Researcher: The target is a translational machinery protein from a Myxococcales bacterium: MTFHAVVWLDHQQARVFHITAEAFDEATFKAPKHHVTSSHGARDQHARGETREAAQFFEAIARALSDSQEILVLGPGTAKLALVKHMHKHDPKVEARIVGVETADHPTDAQIVAHARAYFRTNDPLLGR

The starting design is a 63-residue minibinder: NAELDEYERDLEDVIKYYKKIKKKLEKAGSGKDIMIHYRRVKNIIKGLKKELREVRAEKAALA

Co-folded model of the target and the binder:
């Protein structure tokens, strides 16, 4: 539906915005709490990547981004890097649409949207109209 | 400090990951979709390297 999307995430939540020149919408996804939810054997395949709950969180984000052609990823720290690693392994076609990965320390919704519009205007004239 | 060290390592890991993708795209040829993906990967690496330099400078200032 929307050509451009931006996600901002930390270890507590992700906020996905689908943006046009005139409007945006938002979806919010809560990150899982840090709990041991299943067995933790050293030989378990889960030990190589991420917990099932973390994978489900990143999968929900990737699904929300799957219809967009250009994606900007923002966040204050390591959560954005974990998302990118997850998408490369599990959603490579969506990962290929990421145009930038940038640090952003707890911006407001308005700040995220304004920044994303400026960013896409530089890389895509569609938002500049 | 320990949080900056972890972030530095994570940045290094993701940069390495994107460099592998870049290398594969260089071998894949010059189709339009491949060239677009290659440009995006180069831009991501550039931004991550800038962040890594800033983290390293912050660590040096704290030492």
């Amino acid at each position: 539906m929307t050509f451009h999307a931006v996600v901002w995430l930390d270890h507590q939540q992700a906020r996905v915005f689908h943006i046009t020149a005139e409007a945006f919408d938002e979806a919010t996804f809560k990150a899982p709490k840090h709990h041991v939810t299943s067995s933790h054997g050293a030989r378990d395949q889960h030990a190589r990547g991420e917990t099932r709950e973390a994978a489900q969180f990143f999968e929900a984000i990737a699904r929300a981004l799957s219809d967009s052609q250009e994606i900007l990823v923002l966040g204050p720290g390591t959560a954005k890097l974990a998302l990118v690693k997850h998408m490369h392994k599990h959603d490579p076609k969506v990962e290929a649409r990421i145009v930038g990965v940038e640090t952003a320390d707890h911006p407001t919704d308005a700040q995220i949207v304004a920044h994303a519009r400026a960013y896409f205007r530089t890389n895509d004239p569609l938002l500049g109209r | 400090n320990a949080e900056l060290d972890e972030y530095e390592r994570d940045l290094e890991d993701v940069i390495k990951y994107y460099k592998k993708i870049k290398k594969k795209l260089e071998k894949a040829g010059s189709g339009k979709d491949i060239m677009i993906h290659y440009r995006r990967v180069k831009n991501i690496i550039k931004g991550l390297k800038k962040e890594l330099r800033e983290v390293r400078a912050e660590k040096a200032a704290l030492a």

Where do they meet?

Modeller: Binder helix 1 lies against a helical patch around target Leu81, Val84 and Lys85. Helix 2 follows target Ala96 to Thr103 and reaches Glu70 and Tyr119. Every residue we discuss numbered above 63 is the target's, and the rest are the binder's. The structures are predictions, and the outcomes are computed from them rather than measured.

Researcher: With the starting design as the current lead, is binding tighter or looser after Asp10→Trp + Arg40→Lys?

Modeller: Looser, by prediction. Asp10 touches only target Leu81, while tryptophan adds Thr78, Ala82 and Lys85. Lys40 stays against Val99 but lacks arginine's salt bridge to Glu70. Either the lost charge pairing or the bulky ring could be responsible.

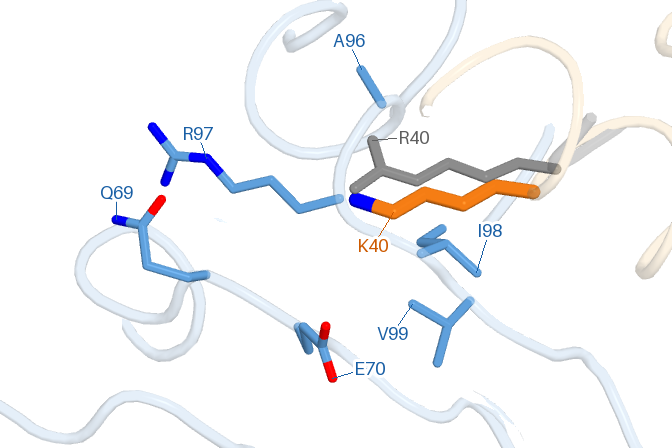
Arg40→Lys near target Glu70 and Val99, with the old side chain gray, the new one orange and target residues blue. These views use one predicted model apiece and draw its polar contacts as dashes; the text follows the consensus of the predictions, so the two can differ.

Researcher: How does Leu11→His + Asp13→Phe + Ile21→Thr + Leu48→Ser compare with the current lead?

Modeller: It probably underperforms. Leu11 and Leu48 rest on target Leu81 and Val101, whereas their polar replacements only graze the target. Phe13 gains Leu81, and Thr21 loses faint contacts with His88 and Glu95. The binder shifts, taking Tyr7 off Gly77, Lys80 and Leu81. The leucines may help seat the helices.

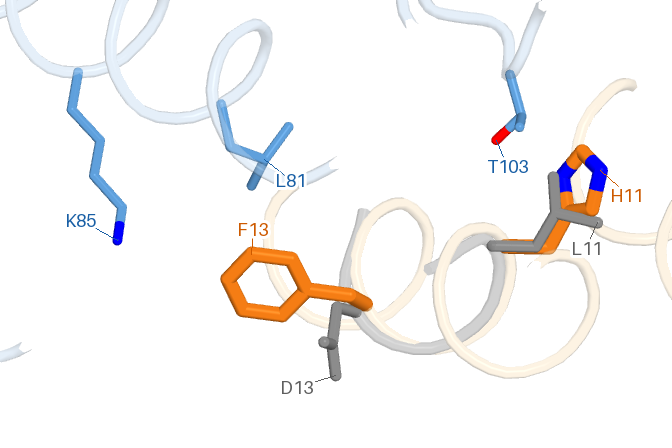
Asp13→Phe + Leu11→His near target Leu81, Lys85 and Thr103, with the old binder overlaid on the new pose.

Researcher: Is Leu11→Tyr + Val14→Ile + His37→Arg + Arg40→Met a stronger binder?

Modeller: No, it is predicted to be weaker. Tyr11 adds target Thr78, Ile14 adds Val84, and Met40 trades the Glu70 salt bridge for Pro125. Arg37 only brushes Ala96, where histidine rests. The binder again moves and Tyr7 loses most of its hold, which may outweigh the gains.

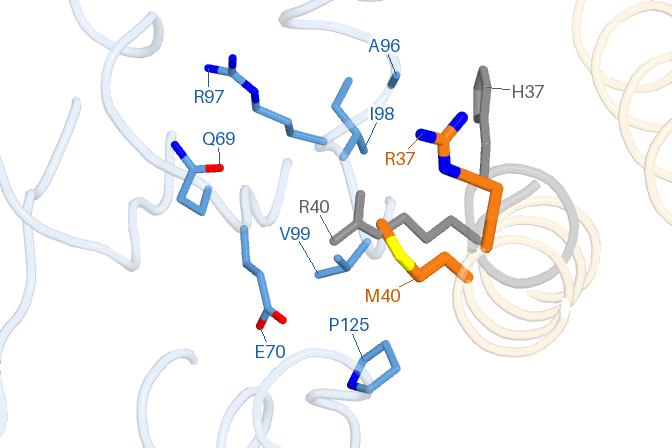
Arg40→Met + His37→Arg near target Glu70, Ala96, Val99 and Pro125.

Researcher: Does Tyr18→Trp + Asn43→Phe + Leu48→Met + Glu51→Asp enhance binding?

Modeller: No, it reduces modelled binding. Trp18 reaches target Ile98 and Val101, Phe43 meets Asn123, and Met48 keeps Val101. However, hydrogen bonds disappear from position 18 to Glu95, from 43 to Tyr119 and the Val99 backbone, and from 51 to Thr103. The new packing apparently fails to compensate.

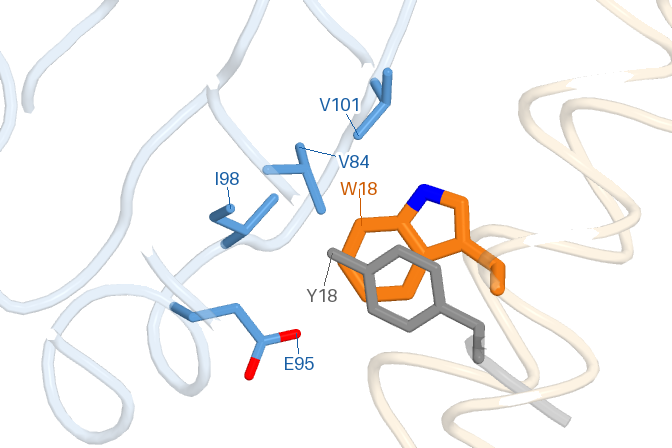
Tyr18→Trp near target Val84, Glu95, Ile98 and Val101.

Researcher: Would swapping the current lead for Ile44→Leu improve our hit?

Modeller: No, the prediction is a lateral change. Leucine keeps target Ile98 and Gly100 and exchanges Val101 for Val99. Binder Asn43 loses its hydrogen bonds, while Arg40 and Glu51 gain bonds to the backbone of Gln69 and Thr103, perhaps balancing out. Isoleucine stays.

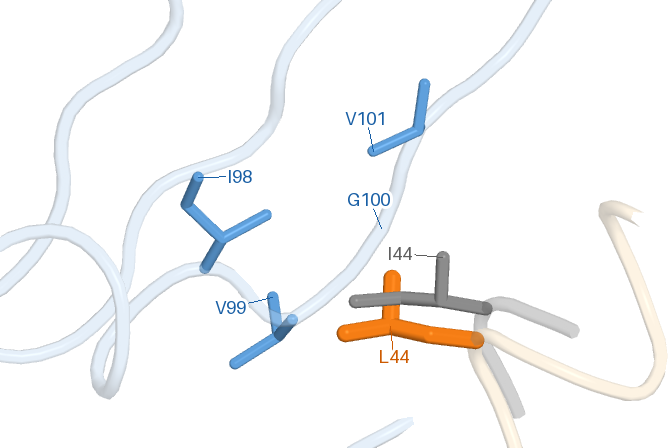
Ile44→Leu beside target Ile98 through Val101.

Researcher: Does Tyr7→Asn + Asp10→Ile + Arg40→Phe + Glu51→Arg lose affinity?

Modeller: Yes, predicted affinity falls sharply, and no reliable bound arrangement emerges. In the current lead, Tyr7 covers target Gly77, Thr78 and Leu81 and hydrogen-bonds to Lys80, Arg40 pairs with Glu70, and Glu51 bonds to Thr103. Disturbing both helices together may remove too much support.

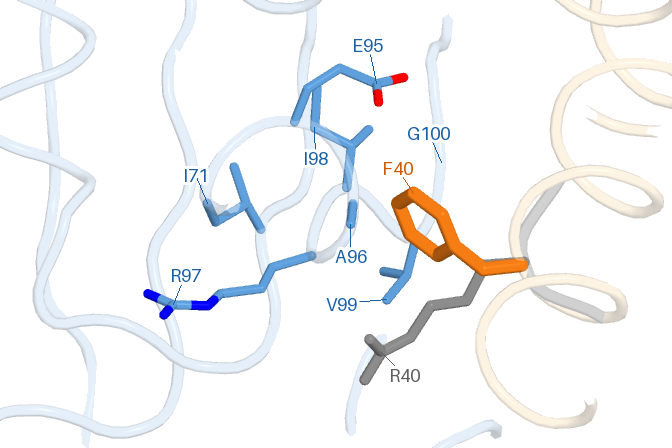
Arg40→Phe near target Ala96 and Val99, with the variant overlaid on the earlier pose.

Researcher: Tighter or looser after Ile44→Arg?

Modeller: Far looser, by prediction, with the binder's placement uncertain. Isoleucine lies on target Ile98, Gly100 and Val101, a largely nonpolar surface that probably accommodates a long, charged side chain poorly.

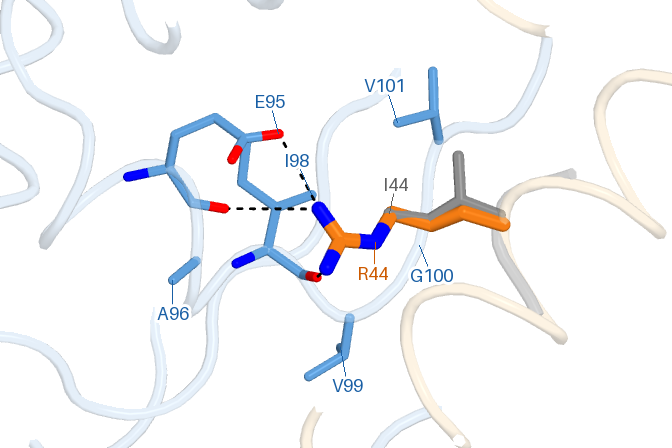
Ile44→Arg near target Glu95, Ile98 and Val101.

Researcher: Evaluate Ile44→Met against the current lead.

Modeller: It probably underperforms. Methionine keeps isoleucine's contacts and adds target Val99, while binder Asn43 loses its hydrogen bonds. Leucine sheds those too without a net penalty, so the difference may be methionine's flexibility or the absence of compensating bonds.

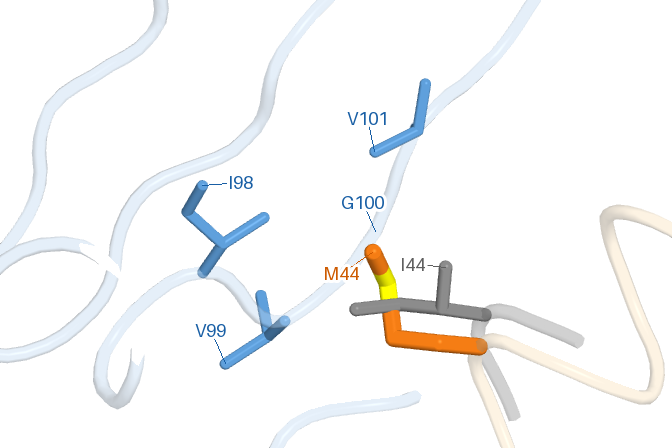
Ile44→Met beside target Ile98 through Val101.

Researcher: Is Val14→Tyr a stronger binder?

Modeller: No, it is expected to be much weaker, and it cannot be placed with confidence. Valine sits against target Leu81 and Lys85, where the facing helices may leave no room for an aromatic ring.

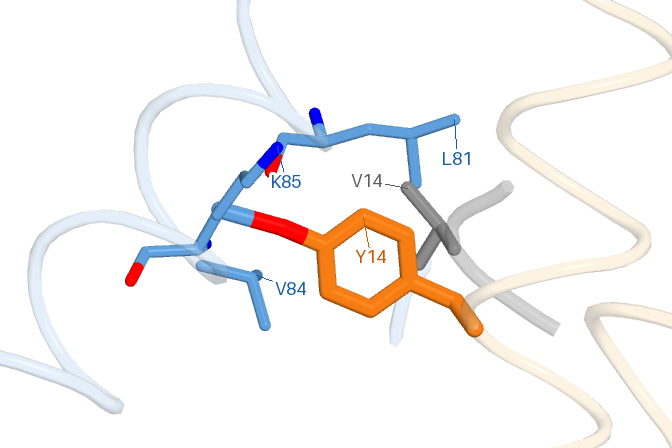
Val14→Tyr near target Leu81, Val84 and Lys85.

Researcher: Does Val14→Asn + His37→Lys enhance binding?

Modeller: No, computed binding drops. Asn14 only skims target Leu81 and Val84, Lys37 loses Ala96, and binder Asn43 gives up its hydrogen bonds. Both helices lose contact, so this trial cannot single out either replacement.

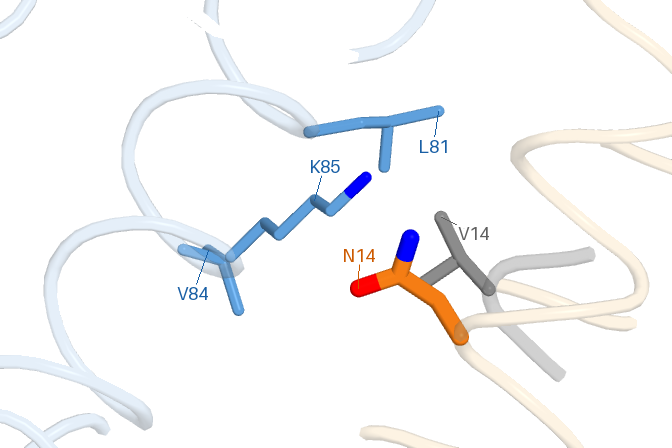
Val14→Asn near target Leu81, Val84 and Lys85.

Researcher: Would moving to Leu11→Ile + Arg40→Phe improve our hit?

Modeller: No, it is a large predicted setback, with no trustworthy complex to inspect. Phenylalanine cannot reproduce arginine's salt bridge to target Glu70, and isoleucine's branching may fit Leu81 less well, but both are inferences.

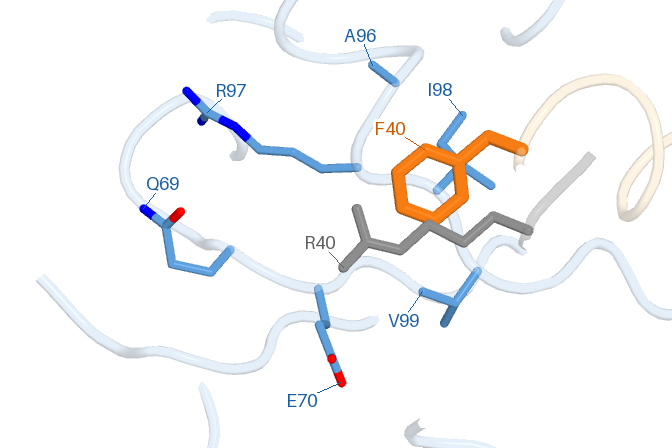
Arg40→Phe near target Glu70, Ala96 and Val99.

Researcher: Does Val14→Ser lose affinity?

Modeller: No, predicted affinity is about preserved, though valine stays in the current lead. Serine leaves target Lys85 and hardly reaches Leu81, and binder Tyr18 stops resting on Glu95. Set beside the tyrosine result, this suggests that small size matters more here than nonpolar contact.

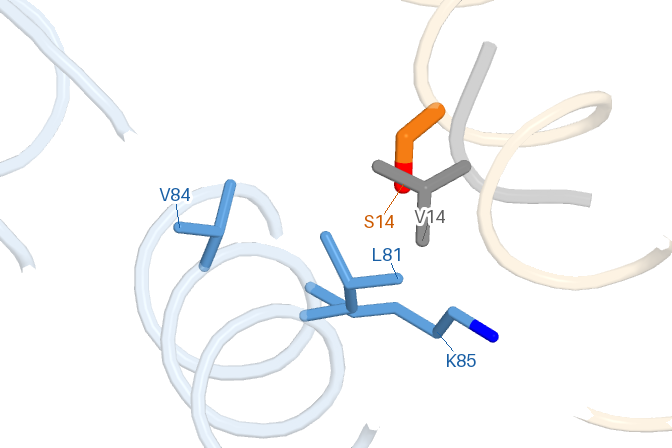
Val14→Ser near target Leu81, Val84 and Lys85.

Researcher: Tighter or looser after His37→Gly + Ile44→Phe?

Modeller: Much looser in the model, and the docking is uncertain. Glycine removes the side chain that meets target Ala96 and tends to destabilize helices, while phenylalanine may crowd Ile98 through Val101. Their effects cannot be separated.

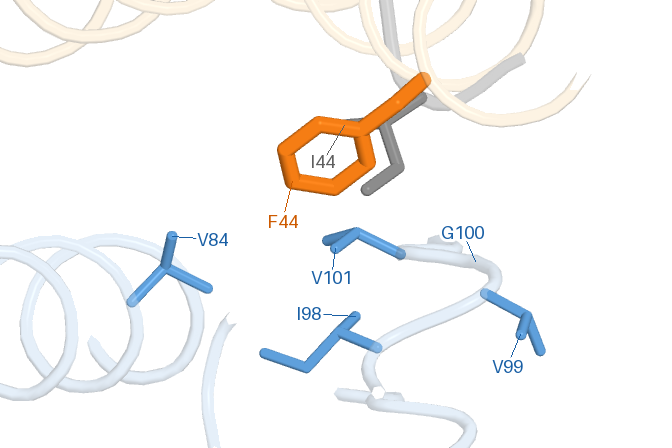
Ile44→Phe near target Val84, Ile98 and Val101.

Researcher: How does Asp13→Leu + Leu48→Phe fare against the current lead?

Modeller: It probably underperforms. Leu13 loses a glancing contact with target Lys85, yet Phe48 keeps Val101 and adds Leu81, and binder Glu51 gains a salt bridge to Lys80. The contacts don't explain the decline.

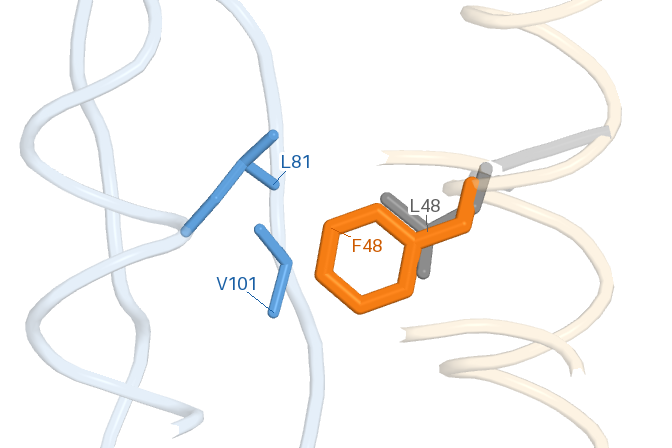
Leu48→Phe near target Leu81 and Val101.

Researcher: Is Glu51→Asp a stronger binder?

Modeller: No, it is predicted to bind about as well, so glutamate stays. The shorter acid still hydrogen-bonds to target Thr103 and also reaches its backbone, suggesting that either length serves.

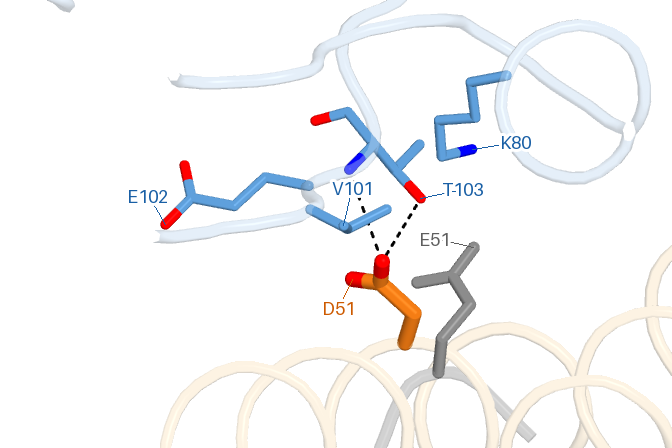
Glu51→Asp near target Lys80 and Thr103.

Researcher: Does Asp10→Met enhance binding?

Modeller: Yes, it enhances predicted binding and becomes the current lead. Aspartate touches only target Leu81, whereas methionine spreads across Thr78, Leu81 and Ala82. A flexible, uncharged chain probably suits this mostly nonpolar helix face better than an acid does.

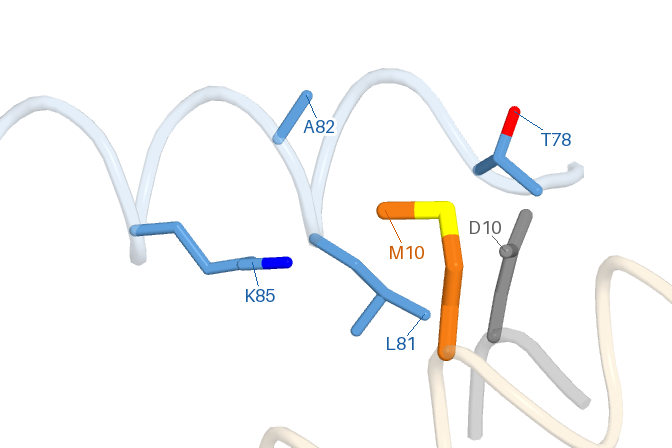
Asp10→Met near target Thr78, Leu81 and Ala82.

Researcher: Would adding His37→Arg + Arg40→Ala improve our hit?

Modeller: Yes, it is a predicted improvement, and both join Met10 in the current lead. Arg37 keeps target Ala96, bonds to its backbone and forms a salt bridge with Glu95. Ala40 retains Val99 but gives up Glu70 and its own bond to Ala96. Binder Ile36 gains Pro125, while Asn43's hydrogen bonds and one from Tyr7 to Thr103 disappear. Arg37 makes little contact in the earlier variant containing Met40, so a small neighbour may give it room, though that variant differs elsewhere too.

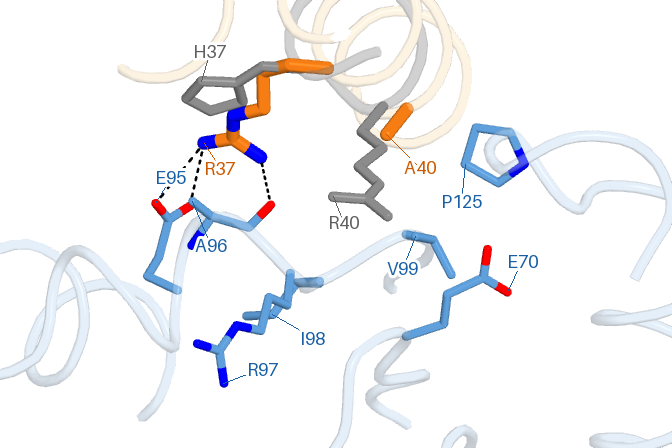
Arg40→Ala + His37→Arg near target Glu70, Glu95, Ala96 and Val99.

Researcher: Does Tyr17→Ile + Tyr18→Phe + Ile36→Lys + Asn43→Arg lose affinity?

Modeller: No, it gains predicted affinity, and all four are kept. Lys36 leaves target Pro125 and Leu126 to pair with Glu70. Asn43 has only marginal contacts by now, whereas the longer arginine hydrogen-bonds to Tyr119, Asn123 and the Val99 backbone. Ile17 rests on Lys85 and His88, and Phe18 keeps Val84. The tyrosines' bonds to His88 and Glu95 go, as does Arg37's salt bridge. Helix 2's new polar contacts may outweigh those losses, but no replacement is isolated.

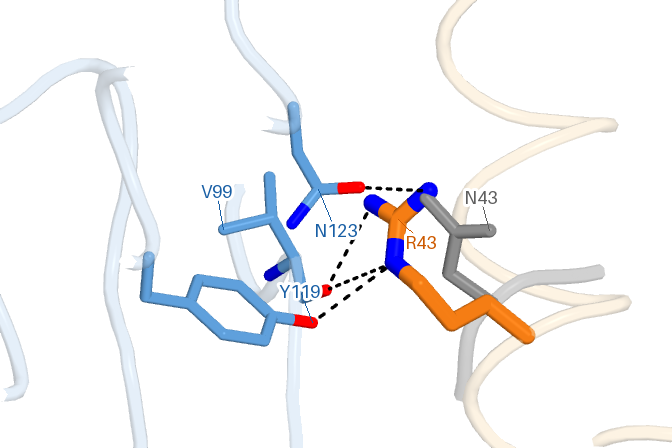
Asn43→Arg near target Val99, Tyr119 and Asn123.

Researcher: Which design is best overall?

Modeller: The one carrying Asp10→Met + Tyr17→Ile + Tyr18→Phe + Ile36→Lys + His37→Arg + Arg40→Ala + Asn43→Arg. Its interface is confidently modelled, and it is predicted to bind far better than the start, despite binder Arg9 lying near the like-charged target Lys85.

Its sequence is: NAELDEYERMLEDVIKIFKKIKKKLEKAGSGKDIMKRYRAVKRIIKGLKKELREVRAEKAALA

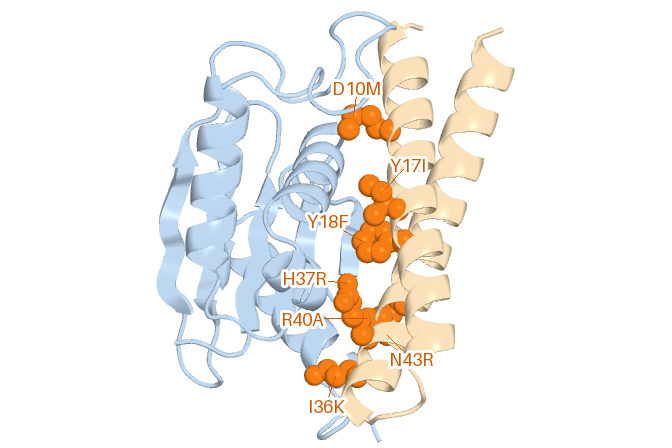
The whole final complex, with the target pale blue, the binder pale orange and side chains that differ from the start as orange spheres.

Researcher: What does this target want from a binder?

Modeller: On helix 1, the predictions favor nonpolar cover around target Leu81, supplied by Tyr7, Met10, Leu11 and a small residue at 14. Methionine at 10 is the only gain traced to a single replacement. Ile17 and Phe18 extend that cover to His88 and Val84.

On helix 2, they favor isoleucine or leucine at 44 against the target stretch around Gly100, flanked by polar partners: an acid at 51 for Thr103, lysine at 36 for Glu70, and arginine at 43 for Tyr119 and Asn123. The last two, like Arg37 with Ala40, are supported only in combination.

They disfavor tyrosine at 14 and arginine at 44 strongly, and methionine at 44 less so. Combinations that put phenylalanine at 40 or 44, or polar residues at 11 and 48, also fare poorly. Extra contact alone is a poor guide, since several variants with larger side chains touch new target residues yet are predicted to bind less well.